# Design review of a minibinder against a bacterial sporulation protein

The target was a bacterial sporulation protein, or possibly one domain of it, with this sequence: MDRRPCITEIYDLLYRLGVTANYTGFFHAACAVSLCAEQPDRLLLVTKWLYPEVAKQYNTNWKAVERNLRTVGCIIWRENRPLLEQLARRSLDRRPCTAQLLAILSAGLLSPLGAAG

The starting design was a 76-residue helical minibinder: NNESRAEHRRFARRLDDFVQQQLQDAKDEGASPKTIRALKRLIKKQRRLIKGVRTRVDQYRLLAIVHADLQDIFNN

In silico complex, binder last:
């Protein structure tokens, strides 16, 4: 139960969802998911803890991180909503907010669908 | 095992604190009675759902539900 996804698994998922490394949010999302894998409680403190931690790593601010993550969510919604819904294990009536998005990605990486097999 | 049970209890406590804080913040900001009732229902909902949480995947899925519900409550 305590397995943590490696960074290459996170990158692979983002590519399958239609997000490529030319988007700054690609790296912000991967960092955020990695931090959540260390402590899921970070998803309860996104503006006060999670986004500031990502921002420190990339020499930016938490509002820029949130904006870039929102862009990632928009890209995923446009490019591969079916896979996003598979990871969420439910249909989604609207594009998820950034915290919900990160929770969906984190769950997906630990599920059989998140594995390459 | 005892470490998994401890993690589960810590997660449950922190999630409950988080949703309770959303309710308190809404009260302090003068939110409508409808919003207050919705937040109280969310507290009861997450307390019910946490009982079925066994794995870290379950934790993430419950977090996704809570954040979606909060978005619905505050953004209609």
């Amino acid at each position: 139960m305590d397995r943590r996804p490696c960074i290459t698994e996170i990158y692979d998922l983002l590519y399958r969802l239609g997000v490529t490394a030319n988007y700054t949010g690609f790296f912000h999302a991967a960092c955020a998911v990695s931090l959540c894998a260390e402590q899921p409680d970070r998803l309860l403190l996104v503006t006060k803890w999670l986004y500031p931690e990502v921002a420190k790593q990339y020499n930016t601010n938490w509002k820029a991180v949130e904006r870039n993550l929102r862009t990632v969510g928009c890209i995923i919604w446009r490019e591969n909503r079916p896979l996003l819904e598979q990871l969420a294990r439910r249909s989604l009536d609207r594009r998820p907010c950034t915290a919900q998005l990160l929770a969906i990605l984190s769950a997906g990486l630990l599920s059989p669908l998140g594995a390459a097999g | 095992n005892n470490e998994s049970r401890a993690e589960h209890r810590r997660f449950a406590r922190r999630l409950d604190d988080f949703v309770q804080q959303q309710l308190q913040d809404a009260k302090d900001e003068g939110a409508s009675p409808k919003t207050i009732r919705a937040l109280k229902r969310l507290i009861k909902k997450q307390r019910r759902l946490i009982k079925g949480v066994r794995t870290r995947v379950d934790q993430y899925r419950l977090l996704a539900i809570v954040h979606a519900d909060l978005q619905d409550i505050f953004n209609n």

The site on the target combined a helical stretch from C36 to L44 with a helical face from A99 to L110. Arginine-rich loops bordered it, including target R3, R4, R89 and R94. Binder helix 3 made most of the starting contacts, while helix 1 met target D41 and L44. All structures and binding outcomes described here were computed predictions, and none was measured experimentally. Each substitution was made in the working design, the best one up to that point, and judged against it.

1. R56->L replaced a helix 3 arginine that hydrogen-bonded to the backbone of target A37 and lay against P40 and L110, close to the like charge of target R4. The calculation had no real preference, so R56 stayed. Leucine kept the P40 and L110 contacts, and binder Q71 gained hydrogen bonds to the target backbone at R95 and C97. These bonds and the relief of charge repulsion may have offset the lost bond to A37.

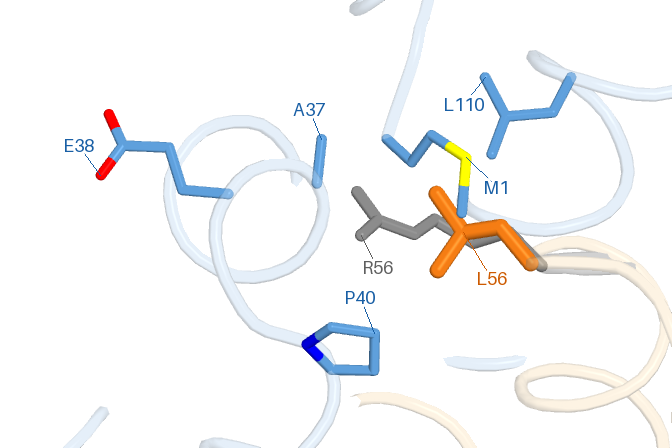
R56->L is shown with target M1, A37, E38, P40 and L110, with the old side chain in gray, the new one in orange and target residues in blue. Only one of the repeated predictions is pictured each time, with dashes for its possible hydrogen bonds; a bond that most other predictions lack is treated as absent in the text.

2. S4->I changed a serine near the start of helix 1 that had no lasting contact with the target. The design was neither favored nor disfavored, and serine was retained. Isoleucine formed no stable contact either, which probably explained the indifference.

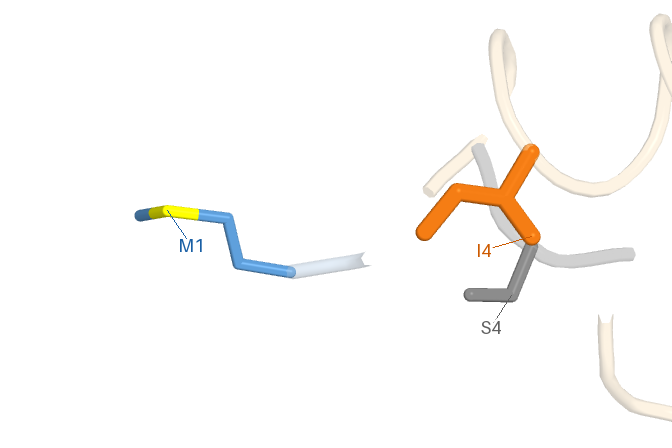
S4->I is shown with target M1.

3. F11->R put a charged side chain in place of a helix 1 phenylalanine that only grazed target D41. The calculation favored it, and it became the working design. R11 held no persistent target contact, but binder Q59 now rested against target P40. A positive charge may have suited the surroundings of acidic D41 better than an aromatic ring did, although no salt bridge appeared to support that reading.

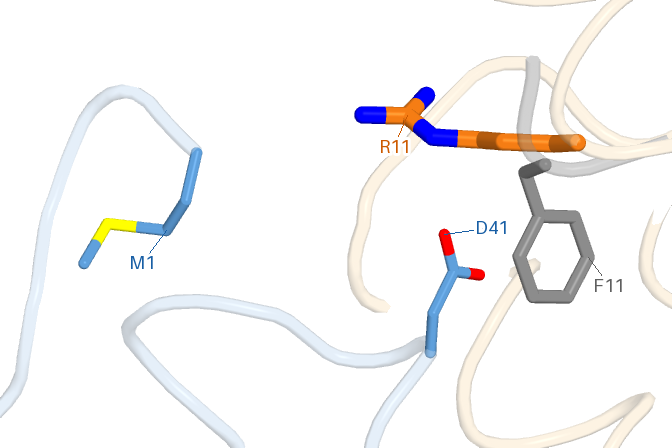
F11->R is shown with target M1 and D41.

4. E3->L exchanged a helix 1 glutamate, which did not consistently touch the target, for a hydrophobic residue. This design was disfavored and set aside. Leucine also stayed clear of the target, while binder R56 lost its packing against target P40. The contacts did not explain how a change away from the interface had this effect.

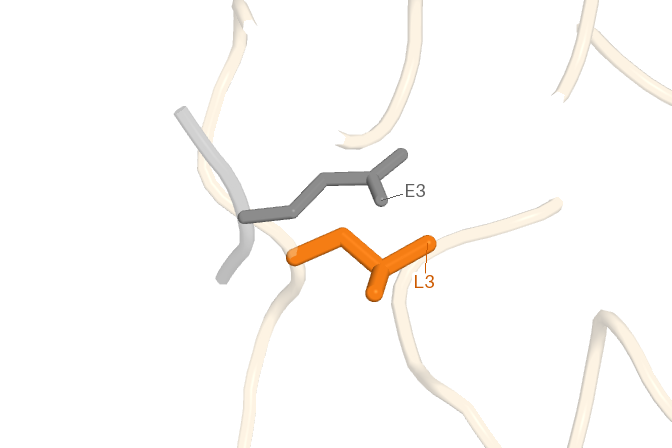
E3->L is shown with no target residue near enough to draw.

5. Q71->L replaced a helix 3 glutamine that lay against target R94 and hydrogen-bonded to the backbone of target C97. The calculation strongly disfavored the change, and Q71 remained. Leucine preserved the R94 contact but could not form the hydrogen bond. The amide's bond to the loop backbone therefore seemed to be what packing alone could not replace.

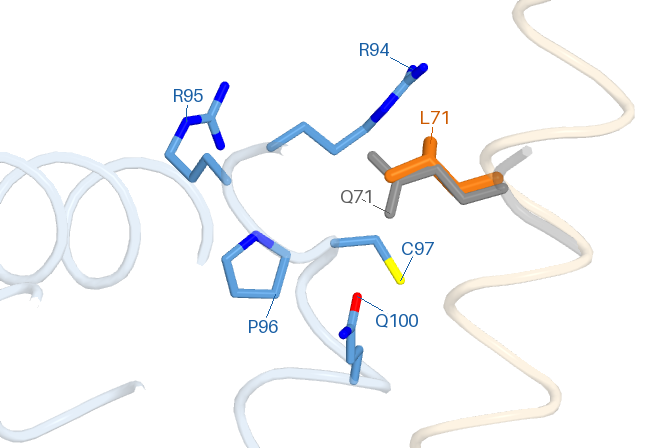
Q71->L is shown with target R94, R95, P96, C97 and Q100.

6. Y60->L altered a helix 3 tyrosine that hydrogen-bonded to the backbone of target C36 and sat among target P40, L43, S106, A107 and L110. It was strongly favored by the calculation and was carried forward alongside R11. Leucine kept only the contacts with P40, S106 and A107, but its neighbors gained ground. Binder R56 hydrogen-bonded to the backbone of target R3, binder Q59 hydrogen-bonded to target D41, and binder L63 reached target P40. The smaller side chain probably let the helix settle into a better position.

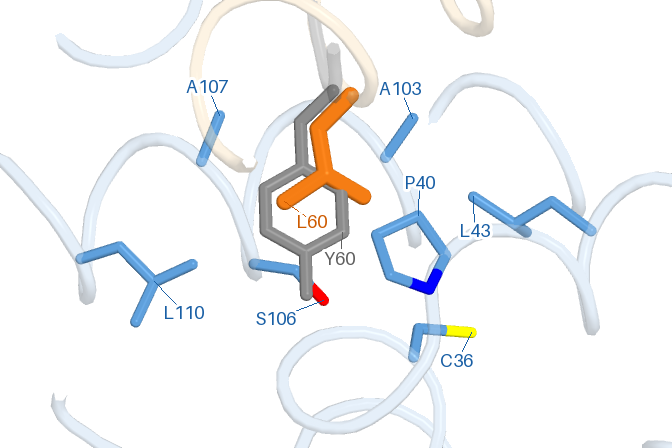
Y60->L is shown with target C36, P40, L43, S106, A107 and L110.

7. R61->M removed the charge from a helix 3 residue that pressed against target R89, itself positively charged. The result was heavily disfavored, so R61 was kept. The calculation could not place this binder on the target with confidence, leaving no new contacts to interpret. Whatever the arginine contributed apparently outweighed any repulsion from R89.

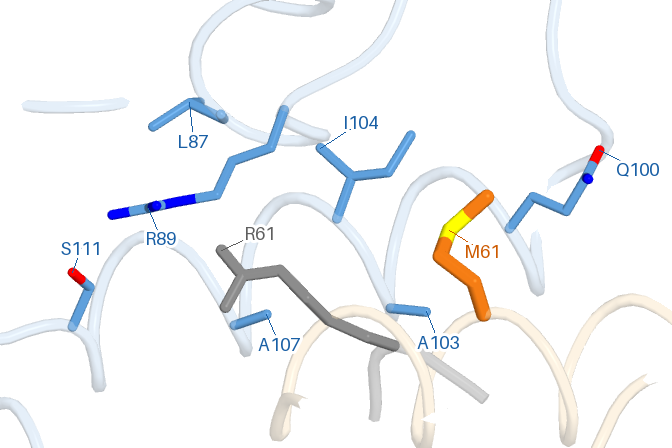
R61->M is shown with target L87, R89, I104, A107 and S111.

8. A64->H enlarged a helix 3 alanine that lightly brushed target Q100, A103 and I104. The calculation disfavored the design, and alanine stayed. Histidine contacted target A88, R90, Q100 and I104 and hydrogen-bonded to Q100. Despite these additions, the ring may have crowded a close approach between helices, or paid a cost for burying its polar atoms.

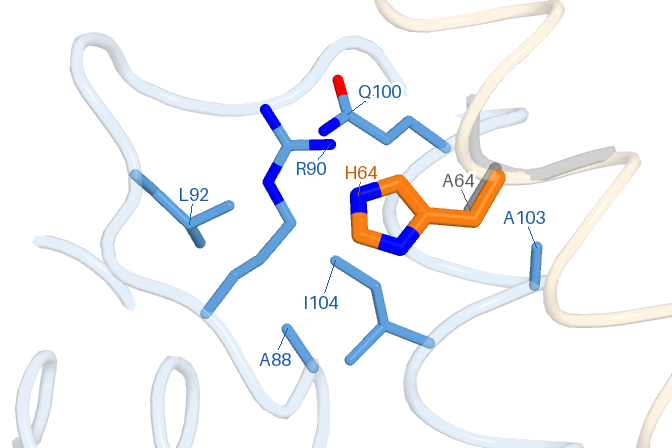
A64->H is shown with target A88, R90, Q100, A103 and I104.

9. L60->V shortened the helix 3 leucine that rested on target P40, S106 and A107. Valine was disfavored by a wide margin and was not adopted. It kept those contacts and added target L110, but binder R56 lost its hydrogen bond to the backbone of target R3. Reduced size alone thus did not account for leucine's advantage over tyrosine. Valine branches next to the backbone and is less suited to helices, and either property could have disturbed the fit.

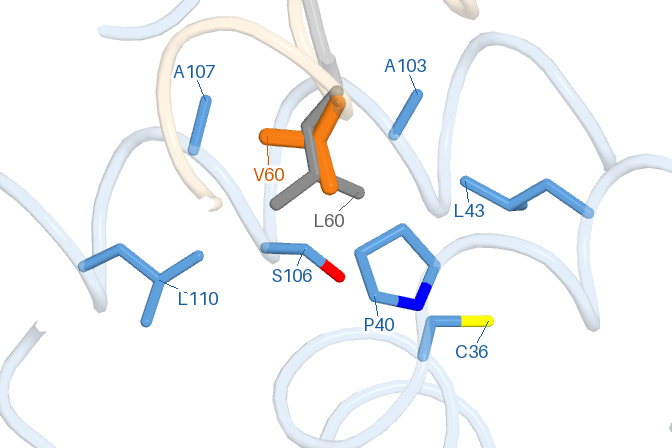
L60->V is shown with target P40, L43, S106, A107 and L110.

10. A68->V added bulk to a helix 3 alanine in marginal contact with target Q100. The calculation strongly disfavored it, leaving the working design unchanged. Valine made fuller contact with Q100, but its branched side chain may have held the helix away from the target.

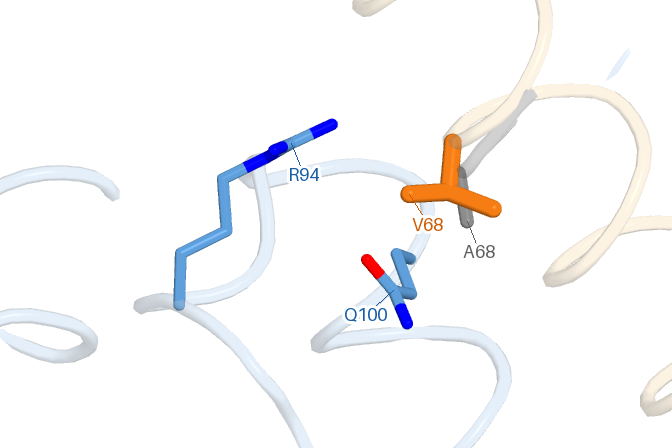
A68->V is shown with target R94 and Q100.

11. F18->K replaced the helix 1 phenylalanine that lay against target L44. Lysine was disfavored, and F18 was retained. The lysine still touched L44, and binder R56 gained a salt bridge with target D2. A flexible, charged side chain was probably a poorer partner for the target's leucine than the aromatic ring had been.

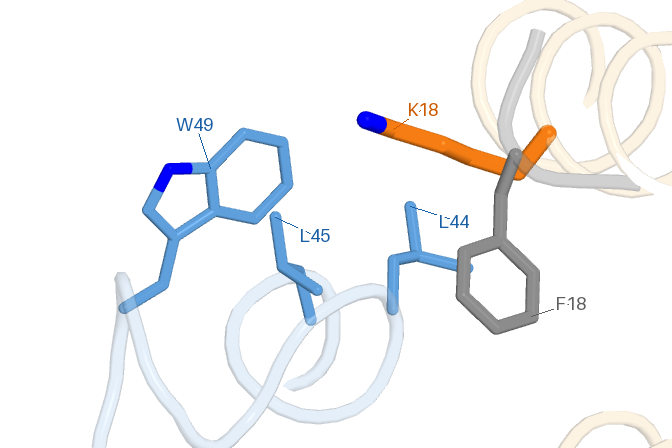
F18->K is shown with target L44, L45 and W49.

12. R14->I substituted the helix 1 arginine that formed a salt bridge with target D41. The two designs came out about level, so R14 stayed. Isoleucine packed against target D41 and L44, and binder L15 also came into contact with L44. The added packing appeared to compensate for the lost charge pair.

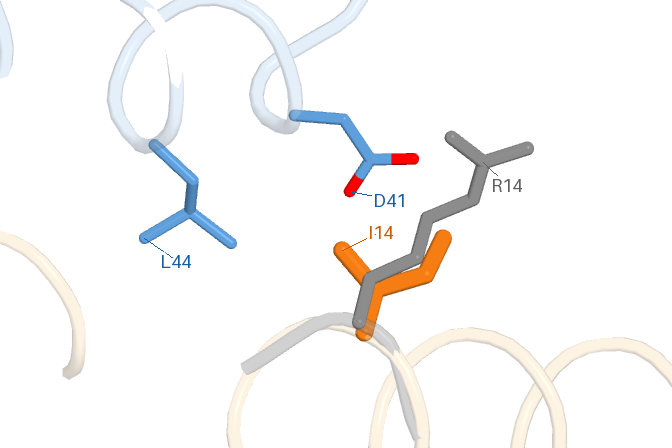
R14->I is shown with target D41 and L44.

13. A68->G removed the methyl group from the helix 3 alanine that skimmed target Q100. This substitution was favored by the calculation and joined R11 and L60 in the working design. Glycine itself hardly met Q100, but the backbone of binder A64 gained a hydrogen bond to that target residue. Together with the valine result, this suggested that a close approach mattered enough here to offset glycine's usual cost in a helix.

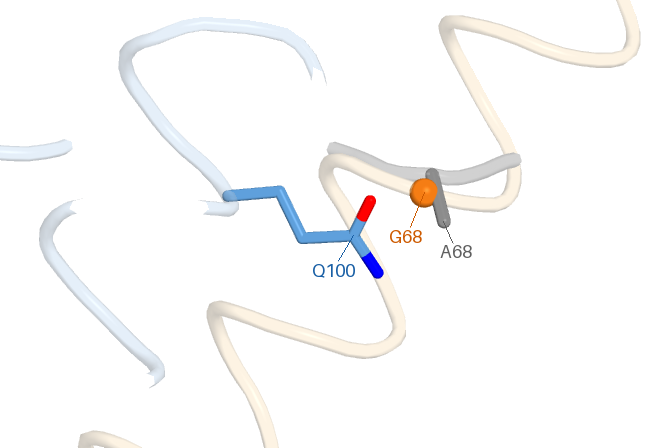
A68->G is shown with target Q100.

14. D72->W replaced the helix 3 aspartate that formed a salt bridge with target R94. The calculation favored neither version, and D72 remained. Tryptophan lay against R94 instead. Aromatic rings can interact well with arginine, so one useful contact may have been traded for another.

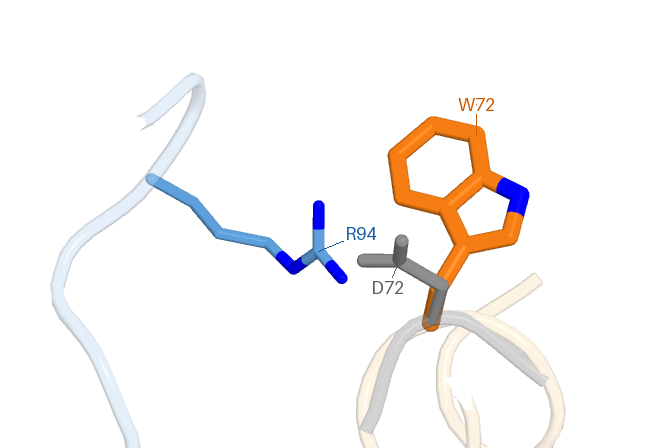
D72->W is shown with target R94.

15. R56->K changed the helix 3 arginine that by then touched target D2 and P40 and hydrogen-bonded to the target backbone at R3 and A37. No clear preference emerged, and arginine was kept. Lysine preserved the packing and bonded to the backbone of target E38 instead, which suggested that this edge of the site offered interchangeable hydrogen-bond partners.

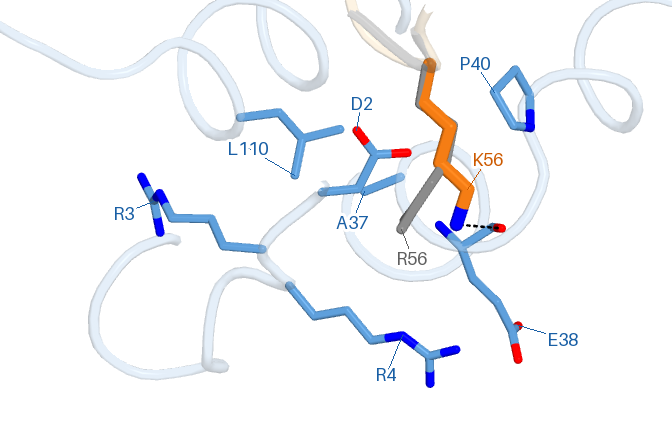
R56->K is shown with target D2, R3, A37, E38 and P40.

16. R56->N put a short, neutral amide in place of the same arginine, with its contacts to target D2, R3, A37 and P40. It was neither favored nor disfavored by the calculation, so the working design stood. Asparagine touched D2 and P40, hydrogen-bonded to the target backbone at A37 and E38, and bonded to D2 through its own backbone. Binder L60 also reached target C36. A positive charge seemed unnecessary at position 56.

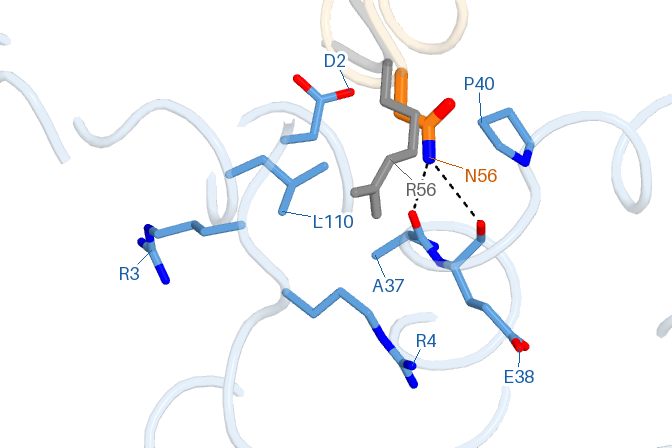
R56->N is shown with target D2, R3, A37, E38 and P40.

The best design overall was design 13, which carried F11->R, Y60->L and A68->G. The calculation strongly favored it over the start and modelled its interface with confidence. Its sequence was: NNESRAEHRRRARRLDDFVQQQLQDAKDEGASPKTIRALKRLIKKQRRLIKGVRTRVDQLRLLAIVHGDLQDIFNN

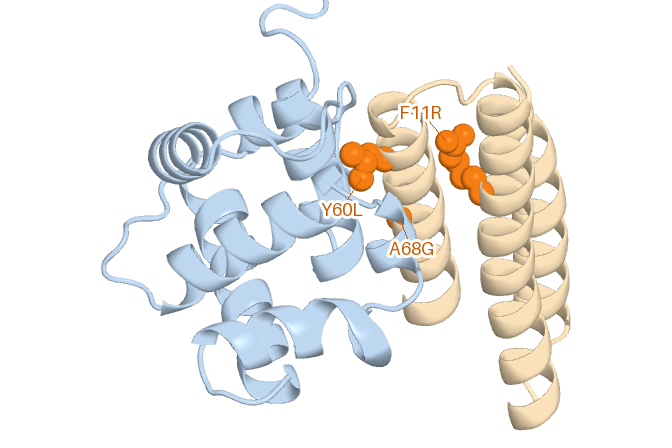
The final complex is shown with the target in pale blue, the binder in pale orange and the side chains that differ from the start as orange spheres.

Taken together, the predictions favored a binder whose helix 3 lay close against the target. They preferred leucine to tyrosine or valine at binder position 60, facing target P40, S106 and A107. Opposite target Q100 they favored small residues, with alanine over histidine at 64 and glycine over alanine or valine at 68. They also favored keeping binder Q71 to hydrogen-bond with the target loop at C97, and binder R61, which in the final model bonded to the backbone of target L87. Binder V57, Q59, L63 and H67 completed this face but were never varied.

On helix 1, the predictions favored phenylalanine over lysine at 18, against target L44, and arginine over phenylalanine at 11. Binder positions 4, 14, 56 and 72 tolerated the alternatives tried. The changes to avoid for predicted binding were added bulk at 64 or 68, valine at 60, lysine at 18, and the hydrophobic replacements of binder E3, R61 and Q71.